# Substitutions in an antibody Fv against the ATP synthase epsilon chain

The target is the ATP synthase epsilon chain from Bacteroidales.

Target sequence: MLQLVIVSPSGVVSRTAVEKVSFPGEMGAFTVLQGHAPLVSGLVRGEIVYAADGREERVGIVGGFVKVCRDEVEACVEIDAAKN

Starting Fv, numbered sequentially along each chain: VH: EVQLVESGGGLVQPGGSLRLSCAASGYTFSTYMIHWVRQAPGKGLEWIGGIVIQIDAPIFSPKFKGRFTISADTSKNTAYLQMNSLRAEDTAVYYCARSKLFKAMDYWGQGTLVTVSS VL: DIQMTQSPSSLSASVGDRVTITCRASSSSINSRLHWYQQKPGKAPKLLIYSTSKLQSGVPSRFSGSRSGTDFTLTISSLQPEDFATYYCQQYYFTTFPYTFGQGTKVEIK

Backbone model:
Amino acid sequence: MLQLVIVSPSGVVSRTAVEKVSFPGEMGAFTVLQGHAPLVSGLVRGEIVYAADGREERVGIVGGFVKVCRDEVEACVEIDAAKN
Amino acid sequence: EVQLVESGGGLVQPGGSLRLSCAASGYTFSTYMIHWVRQAPGKGLEWIGGIVIQIDAPIFSPKFKGRFTISADTSKNTAYLQMNSLRAEDTAVYYCARSKLFKAMDYWGQGTLVTVSS
Amino acid sequence: DIQMTQSPSSLSASVGDRVTITCRASSSSINSRLHWYQQKPGKAPKLLIYSTSKLQSGVPSRFSGSRSGTDFTLTISSLQPEDFATYYCQQYYFTTFPYTFGQGTKVEIK
């Protein structure tokens, strides 16, 4: 399981274990799975998508960055209030 | 009132190590970032990195990654800058500052001087 | 790396003059989250203006900020003796390392 945390200027948006999570990367959408190589990537406007409790969750963002290392996924983002 | 106080500066020889502390008070420490910014004598401001304390996540300018680490102890309301393999060009006043994530640095400490000299 | 280029690097002006300092971003993909700091000799920097044009609490109204494209401007409408300082712009980007300072502009009072 990946340990996902999403934080915004207002605080923690989500902290959960997931099998996968998708991000709107600078070079296009990408998905992180367990065992992903270390990564630091900028994020553009779009949605972070993951499954929690059998439901697909979508977090609309204006932008941010994500750090992936040893199945820990830490995303620092600005929330897109229009999409949430 | 919000206060940030740096400490731990001093004289150190090239190749040495030093740990700076930033003691915070007057606000909820865990909801802010702490940044480290340095200023060499007569020079401009240079962002070293910071830490998103709520998730224990340091971020760095690429220039400093590998030699410097940033940590925080929420039980002491204190952030740290660990500096290793110090060089003469690391001589500077080191400031800490706070911000919300992606926001301006609204409060700064008064700085601590680090001198790297044989 | 994304760079902020300030101009001029220094200037001299008289009390009462209108002073303009420009900070240019190296990328057109920036946002409006550019900030201005004042640093007096021997002191820590102090936040003046955040998010391009918003005055920090306690900052005199003679200070203002604006933007045109990738050019951000700090204006002092009527320079005062206490405005002798170095001014820095600072911005973050959503790329790998978000916080970058300009090189600074030193304002000297004649």

All structures and outcomes here are computed rather than measured, and may not reflect real binding.

## Round 1: Light 96

With T to S at light position 96, predicted binding holds about steady against the parent sequence, the best design so far. In CDR-L3, T96 only grazes target V40, and the smaller serine makes no lasting contact. The lost methyl group probably contributes little. The parent is kept.

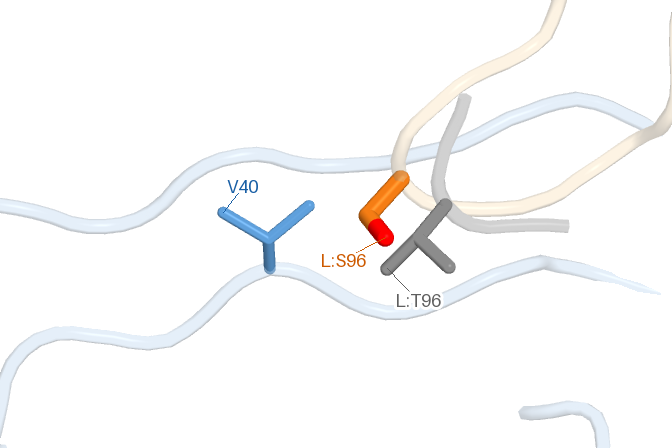
Light T to S at position 96 near target V40, with the old side chain gray, the new one orange and target residues blue. The close-ups each come from a single predicted structure, whose polar contacts are dashed; a bond that most other predictions lack is treated as absent in the text.

## Round 2: Heavy 52

Computed against the parent sequence, V to Y at heavy position 52 is strongly negative for binding. This CDR-H2 valine lightly brushes target V7 and C76, whereas tyrosine rests against V7 and hydrogen-bonds to the S8 backbone. These gains do not explain the loss, though the ring may be too bulky here. V52 stays.

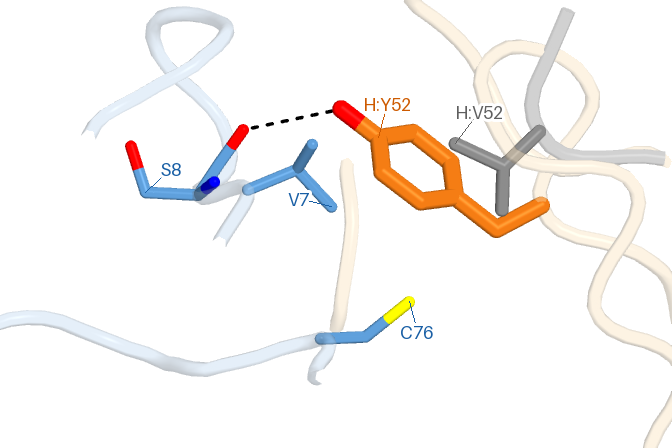
Heavy V to Y at position 52, with target V7, S8 and C76.

## Round 3: Light 92

Y to P at light position 92 brings little predicted change from the parent sequence. Proline gives up a faint CDR-L3 contact with target E78, and the binder repositions. Heavy V52 reaches target F65 and heavy Q54 engages V7 and the S8 backbone, while heavy I55 leaves V5 and V7 and heavy L101 leaves V7. Gains and losses may cancel. The substitution is not kept.

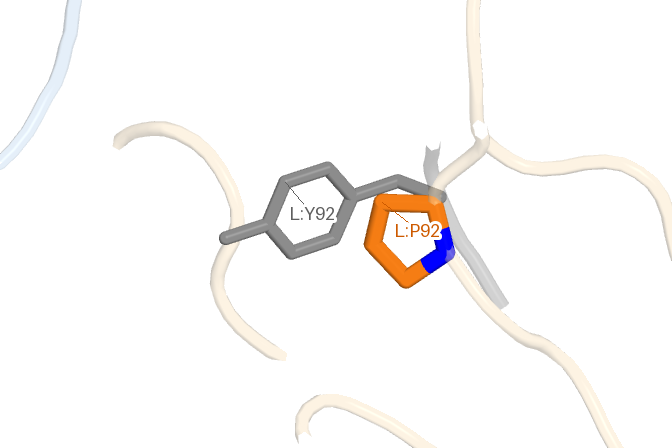
Light Y to P at position 92, with the old binder laid onto the new pose and no target residue close enough to draw.

## Round 4: Heavy 55

The form with I to M at heavy position 55 is predicted to grip the target far less tightly. I55, in CDR-H2, lies against the strand residues V5 and V7 of the target. With methionine, the binder cannot be placed reliably. Both side chains are hydrophobic, which suggests that isoleucine's compact, branched shape matters. I55 stays.

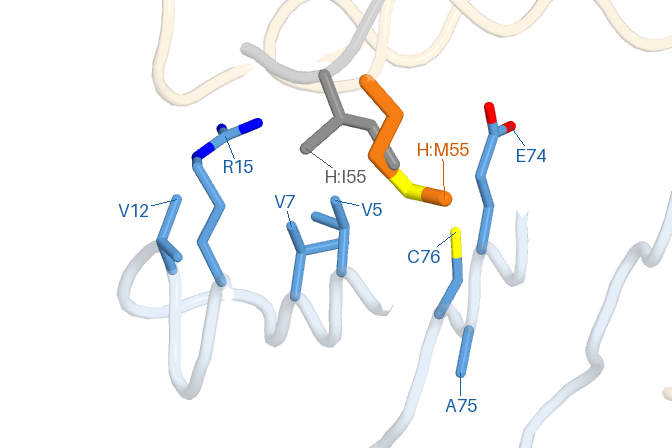
Heavy I to M at position 55, with target residues including V5 and V7.

## Round 5: Heavy 57

A to M at heavy position 57 helps predicted binding. The CDR-H2 alanine scarcely reaches target E74, but methionine lies against F65, K67 and E74. Its long, flexible side chain probably fills spare room between the aromatic ring and the carbon stems of the charged residues. Although light T95 loses contact with target E26, this design becomes the parent sequence.

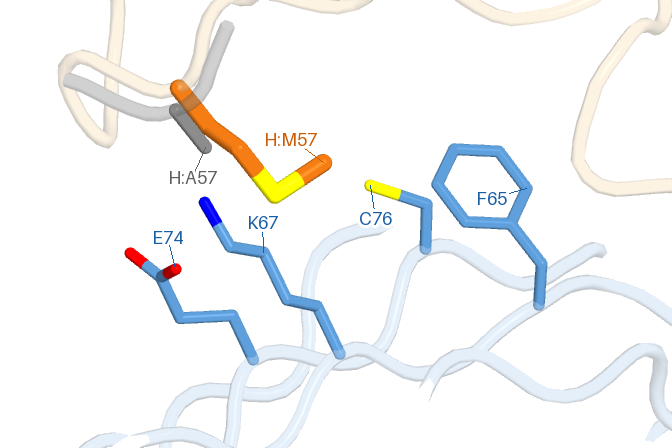
Heavy A to M at position 57, with target F65, K67, E74 and C76.

## Round 6: Heavy 55, 59 and 101, light 33

Together, heavy I to N at position 55, I to V at 59 and L to F at 101, plus light R to L at 33, appear to impair modelled binding severely. In the parent, heavy I55 covers target V5 and V7, heavy I59 meets F65, heavy L101 touches V7, S8, P9 and C76, and light R33 forms a salt bridge with E78. The variant has no dependable placement, and blame cannot be assigned to one substitution. All are discarded.

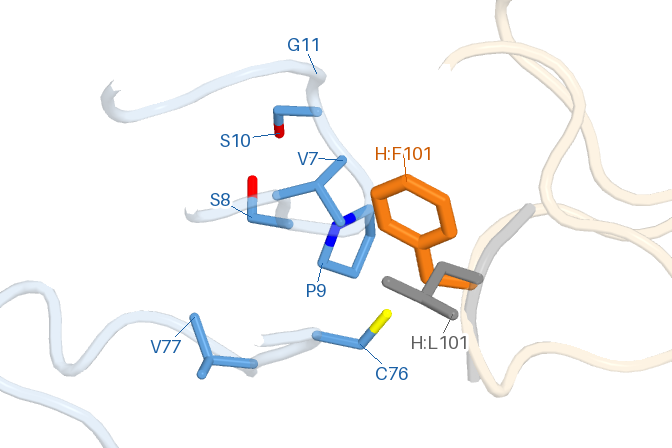
Heavy L to F at position 101, laid onto the earlier design's pose, with target residues including V7, S8, P9 and C76.

## Round 7: Heavy 103

With K to R at heavy position 103, predicted binding improves. Both residues rest against target P9 from CDR-H3, but arginine adds a salt bridge with E78. Its longer reach and broad guanidinium group probably let it serve both partners at once. R103 joins M57 in the parent sequence.

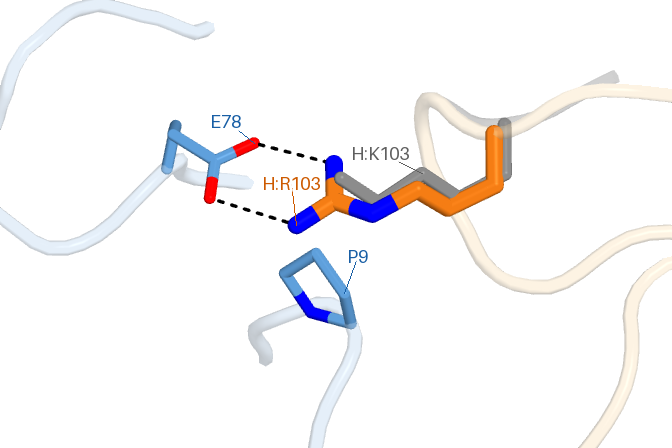
Heavy K to R at position 103, with target P9 and E78.

## Round 8: Heavy 102

Computed against the parent sequence, F to Y at heavy position 102 is negative for binding. The CDR-H3 phenylalanine nestles among target P9, F65, C76, V77 and E78. Tyrosine instead lies over G63 and G64 and hydrogen-bonds to E78. The binder moves, gaining contacts through heavy T31, M33 and V52 but losing some through Q54, I59 and L101. Accommodating the hydroxyl seems to cost more than its bond repays. F102 stays.

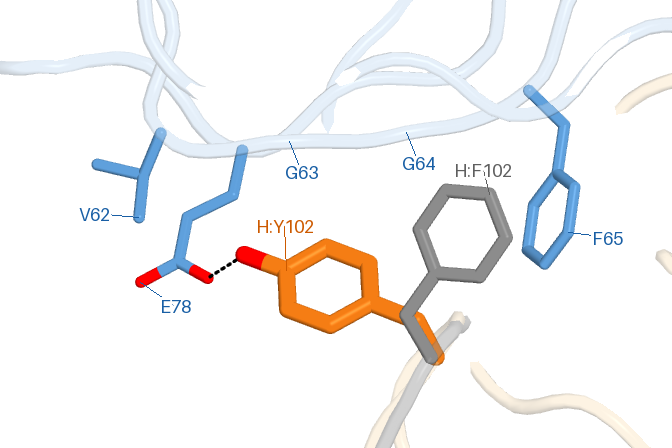
Heavy F to Y at position 102, with the old binder laid onto the new pose and target V62, G63, G64, F65 and E78.

## Round 9: Heavy 59 and 101, light 92 and 94

Heavy I to L at position 59 and L to V at 101, with light Y to F at 92 and F to G at 94, give a large predicted regression. Heavy L59 still meets target F65, which light F92 grazes. Heavy V101 keeps C76 but loses V7 and S8, light G94 gives up G63, G64 and E78, and the binder shifts. The shorter side chains plausibly leave gaps, but their effects are not separated. The parent stands.

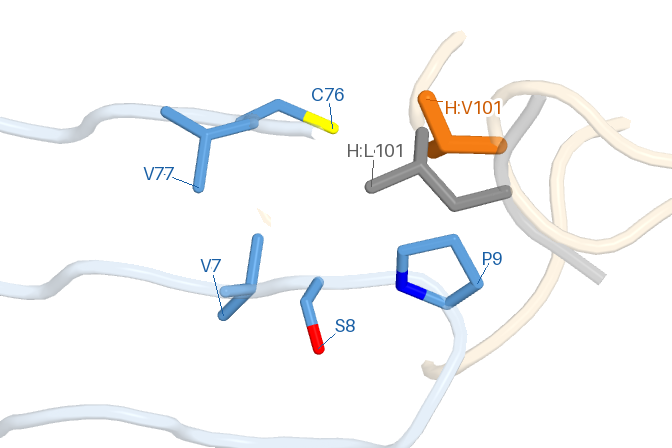
Heavy L to V at position 101, with target V7, S8, P9, C76 and V77.

## Round 10: Heavy 103, light 33, 92 and 97

The form carrying heavy R to K at position 103 and light R to E at 33, Y to L at 92 and F to L at 97 is expected to hold the target much less tightly. Heavy K103 bridges to target E78 but loses P9. Light E33 and L92 lose faint contacts with E78, and light L97 keeps F65 but not V40. Heavy F102 also leaves P9 and E78. A glutamate near E78 may be repelled, though this round cannot isolate that. None is kept.

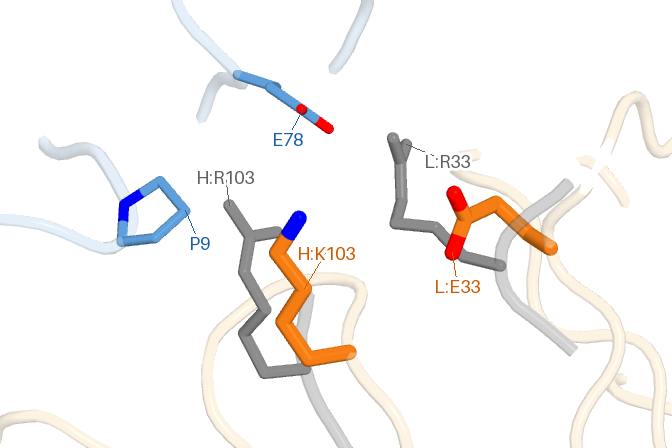
Heavy R to K at position 103 and light R to E at position 33, with target P9 and E78.

## Round 11: Heavy 102

F to L at heavy position 102 hurts predicted binding. Leucine keeps target F65, V77 and E78 but misses P9 and C76, and light F94 loses E78. With round 8, this suggests that the site suits a broad, nonpolar ring better than a smaller or more polar group. F102 is retained.

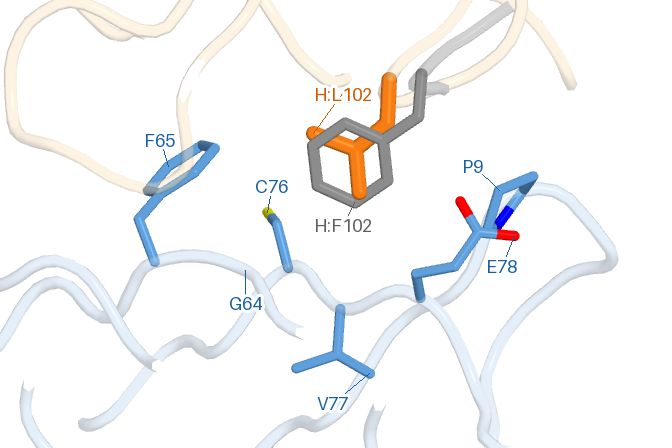
Heavy F to L at position 102, with target P9, G64, F65, C76, V77 and E78.

## Round 12: Light 94

F to L at light position 94 appears to have little effect on modelled binding. The CDR-L3 ring covers target G63, G64 and E78. Leucine touches V62, G63 and E78, and its backbone hydrogen-bonds to that of G64. An aromatic ring therefore seems dispensable here. The parent is unchanged.

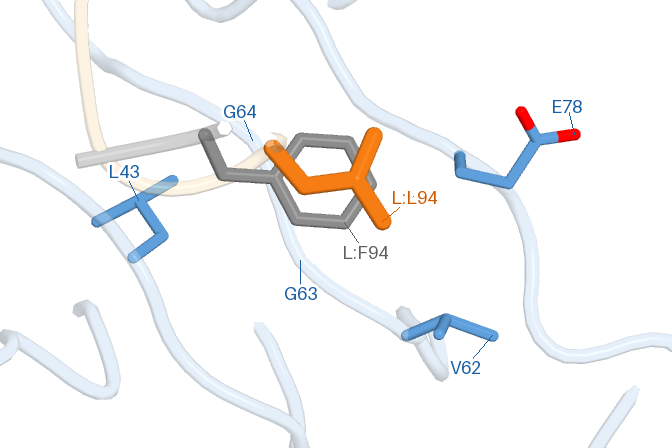
Light F to L at position 94, with target L43, V62, G63, G64 and E78.

## Round 13: Heavy 101

With L to D at heavy position 101, predicted binding weakens sharply. The CDR-H3 leucine sits against target V7, S8 and C76, while the aspartate variant finds no reliable position. Burying a carboxylate on this largely nonpolar patch would cost it its water without supplying a countercharge. L101 stays.

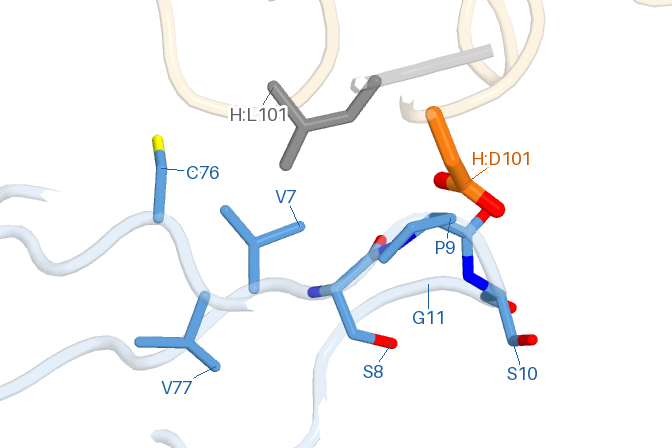
Heavy L to D at position 101, laid onto the earlier design's pose, with target residues including V7, S8 and C76.

## Round 14: Light 30

Computed against the parent sequence, I to E at light position 30 is roughly flat for binding. The CDR-L1 isoleucine makes no lasting contact, and glutamate just reaches R45 in a target loop. Light N31 and T96 pick up target V62 and S41. The charges are complementary, but their meeting may be too loose to matter. The parent is kept.

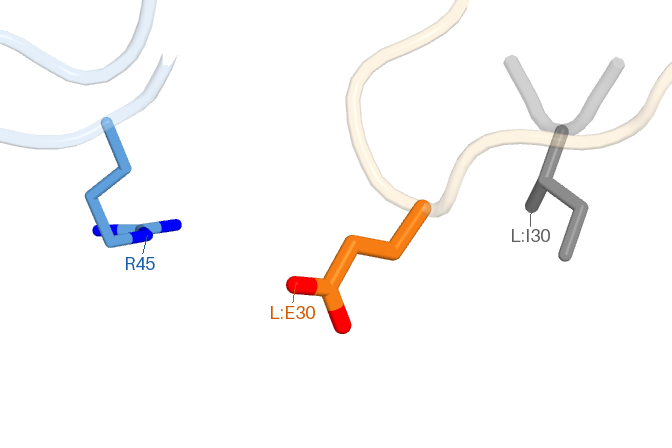
Light I to E at position 30, with the old binder laid onto the new pose and target R45.

## Round 15: Light 30, 92, 94 and 98

Light I to E at position 30, Y to L at 92, F to L at 94 and P to L at 98 give a predicted improvement on the parent sequence. Light E30 now forms a salt bridge with target R45. Light L94 keeps only E78, and L92 and L98 make no stable contact. Light F97 gains target C76, while heavy F102 loses P9, F65 and E78.

E30 and L94 each change little alone, so the gain may come from the combination or from the other leucines, perhaps by reshaping CDR-L3. All four substitutions enter the parent sequence.

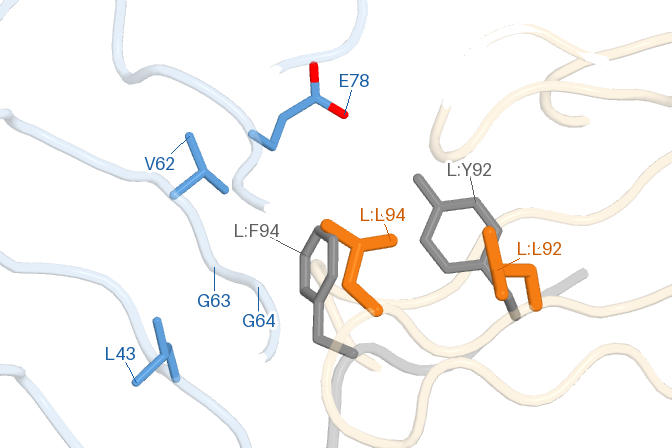
Light F to L at position 94 and Y to L at position 92, with target L43, V62, G63, G64 and E78.

## Round 16: Heavy 55

The form with I to N at heavy position 55 is predicted to bind far more weakly. Isoleucine rests on target V5, whereas asparagine lies against V7, which offers its amide no side-chain hydrogen bond. With round 4, this suggests that both shape and hydrophobicity count here. I55 stays.

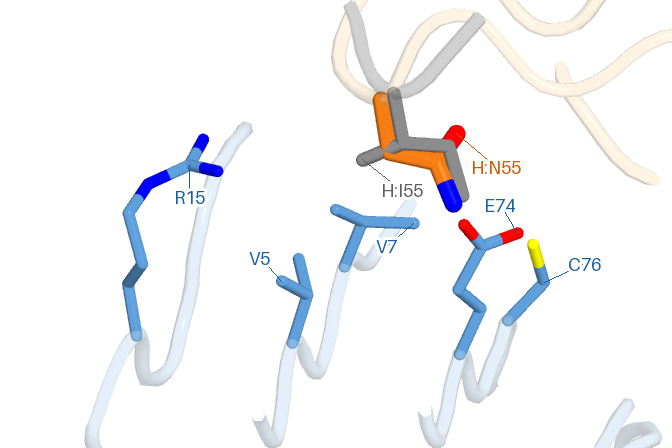
Heavy I to N at position 55, with target V5, V7, R15, E74 and C76.

## The final design

The best design is that of round 15, with heavy M57 and R103 and light E30, L92, L94 and L98. Its predicted binding is far better than that of the start, and its interface is modelled with confidence.

Final sequence: VH: EVQLVESGGGLVQPGGSLRLSCAASGYTFSTYMIHWVRQAPGKGLEWIGGIVIQIDMPIFSPKFKGRFTISADTSKNTAYLQMNSLRAEDTAVYYCARSKLFRAMDYWGQGTLVTVSS VL: DIQMTQSPSSLSASVGDRVTITCRASSSSENSRLHWYQQKPGKAPKLLIYSTSKLQSGVPSRFSGSRSGTDFTLTISSLQPEDFATYYCQQLYLTTFLYTFGQGTKVEIK

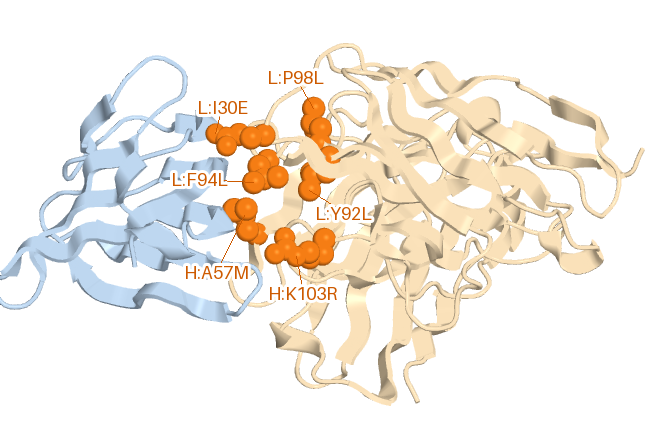
The final complex, with the target pale blue, the binder pale orange and side chains that differ from the start as orange spheres.

## What this target wants

The predictions favor close-fitting nonpolar side chains across the target's strands. Branched heavy I55 covers V5, heavy L101 covers V7 through P9 and C76, and the ring of heavy F102 meets G64, C76 and V77. Long, flexible heavy M57 spans F65, K67 and E74, with heavy I59 and light F97 also against F65. Light 94 accepts leucine or phenylalanine.

The predictions also favor complementary charges. Target E78 pairs with heavy R103, which does better than lysine, and with light R33. Target R45 pairs with light E30, although that substitution helps only as part of a group, if at all.

The substitutions to avoid in the heavy chain, on these predictions, are tyrosine at 52, methionine or asparagine at 55, aspartate at 101, and tyrosine or leucine at 102. A new hydrogen bond does not by itself make a better design, and seems worth little when the surrounding fit suffers.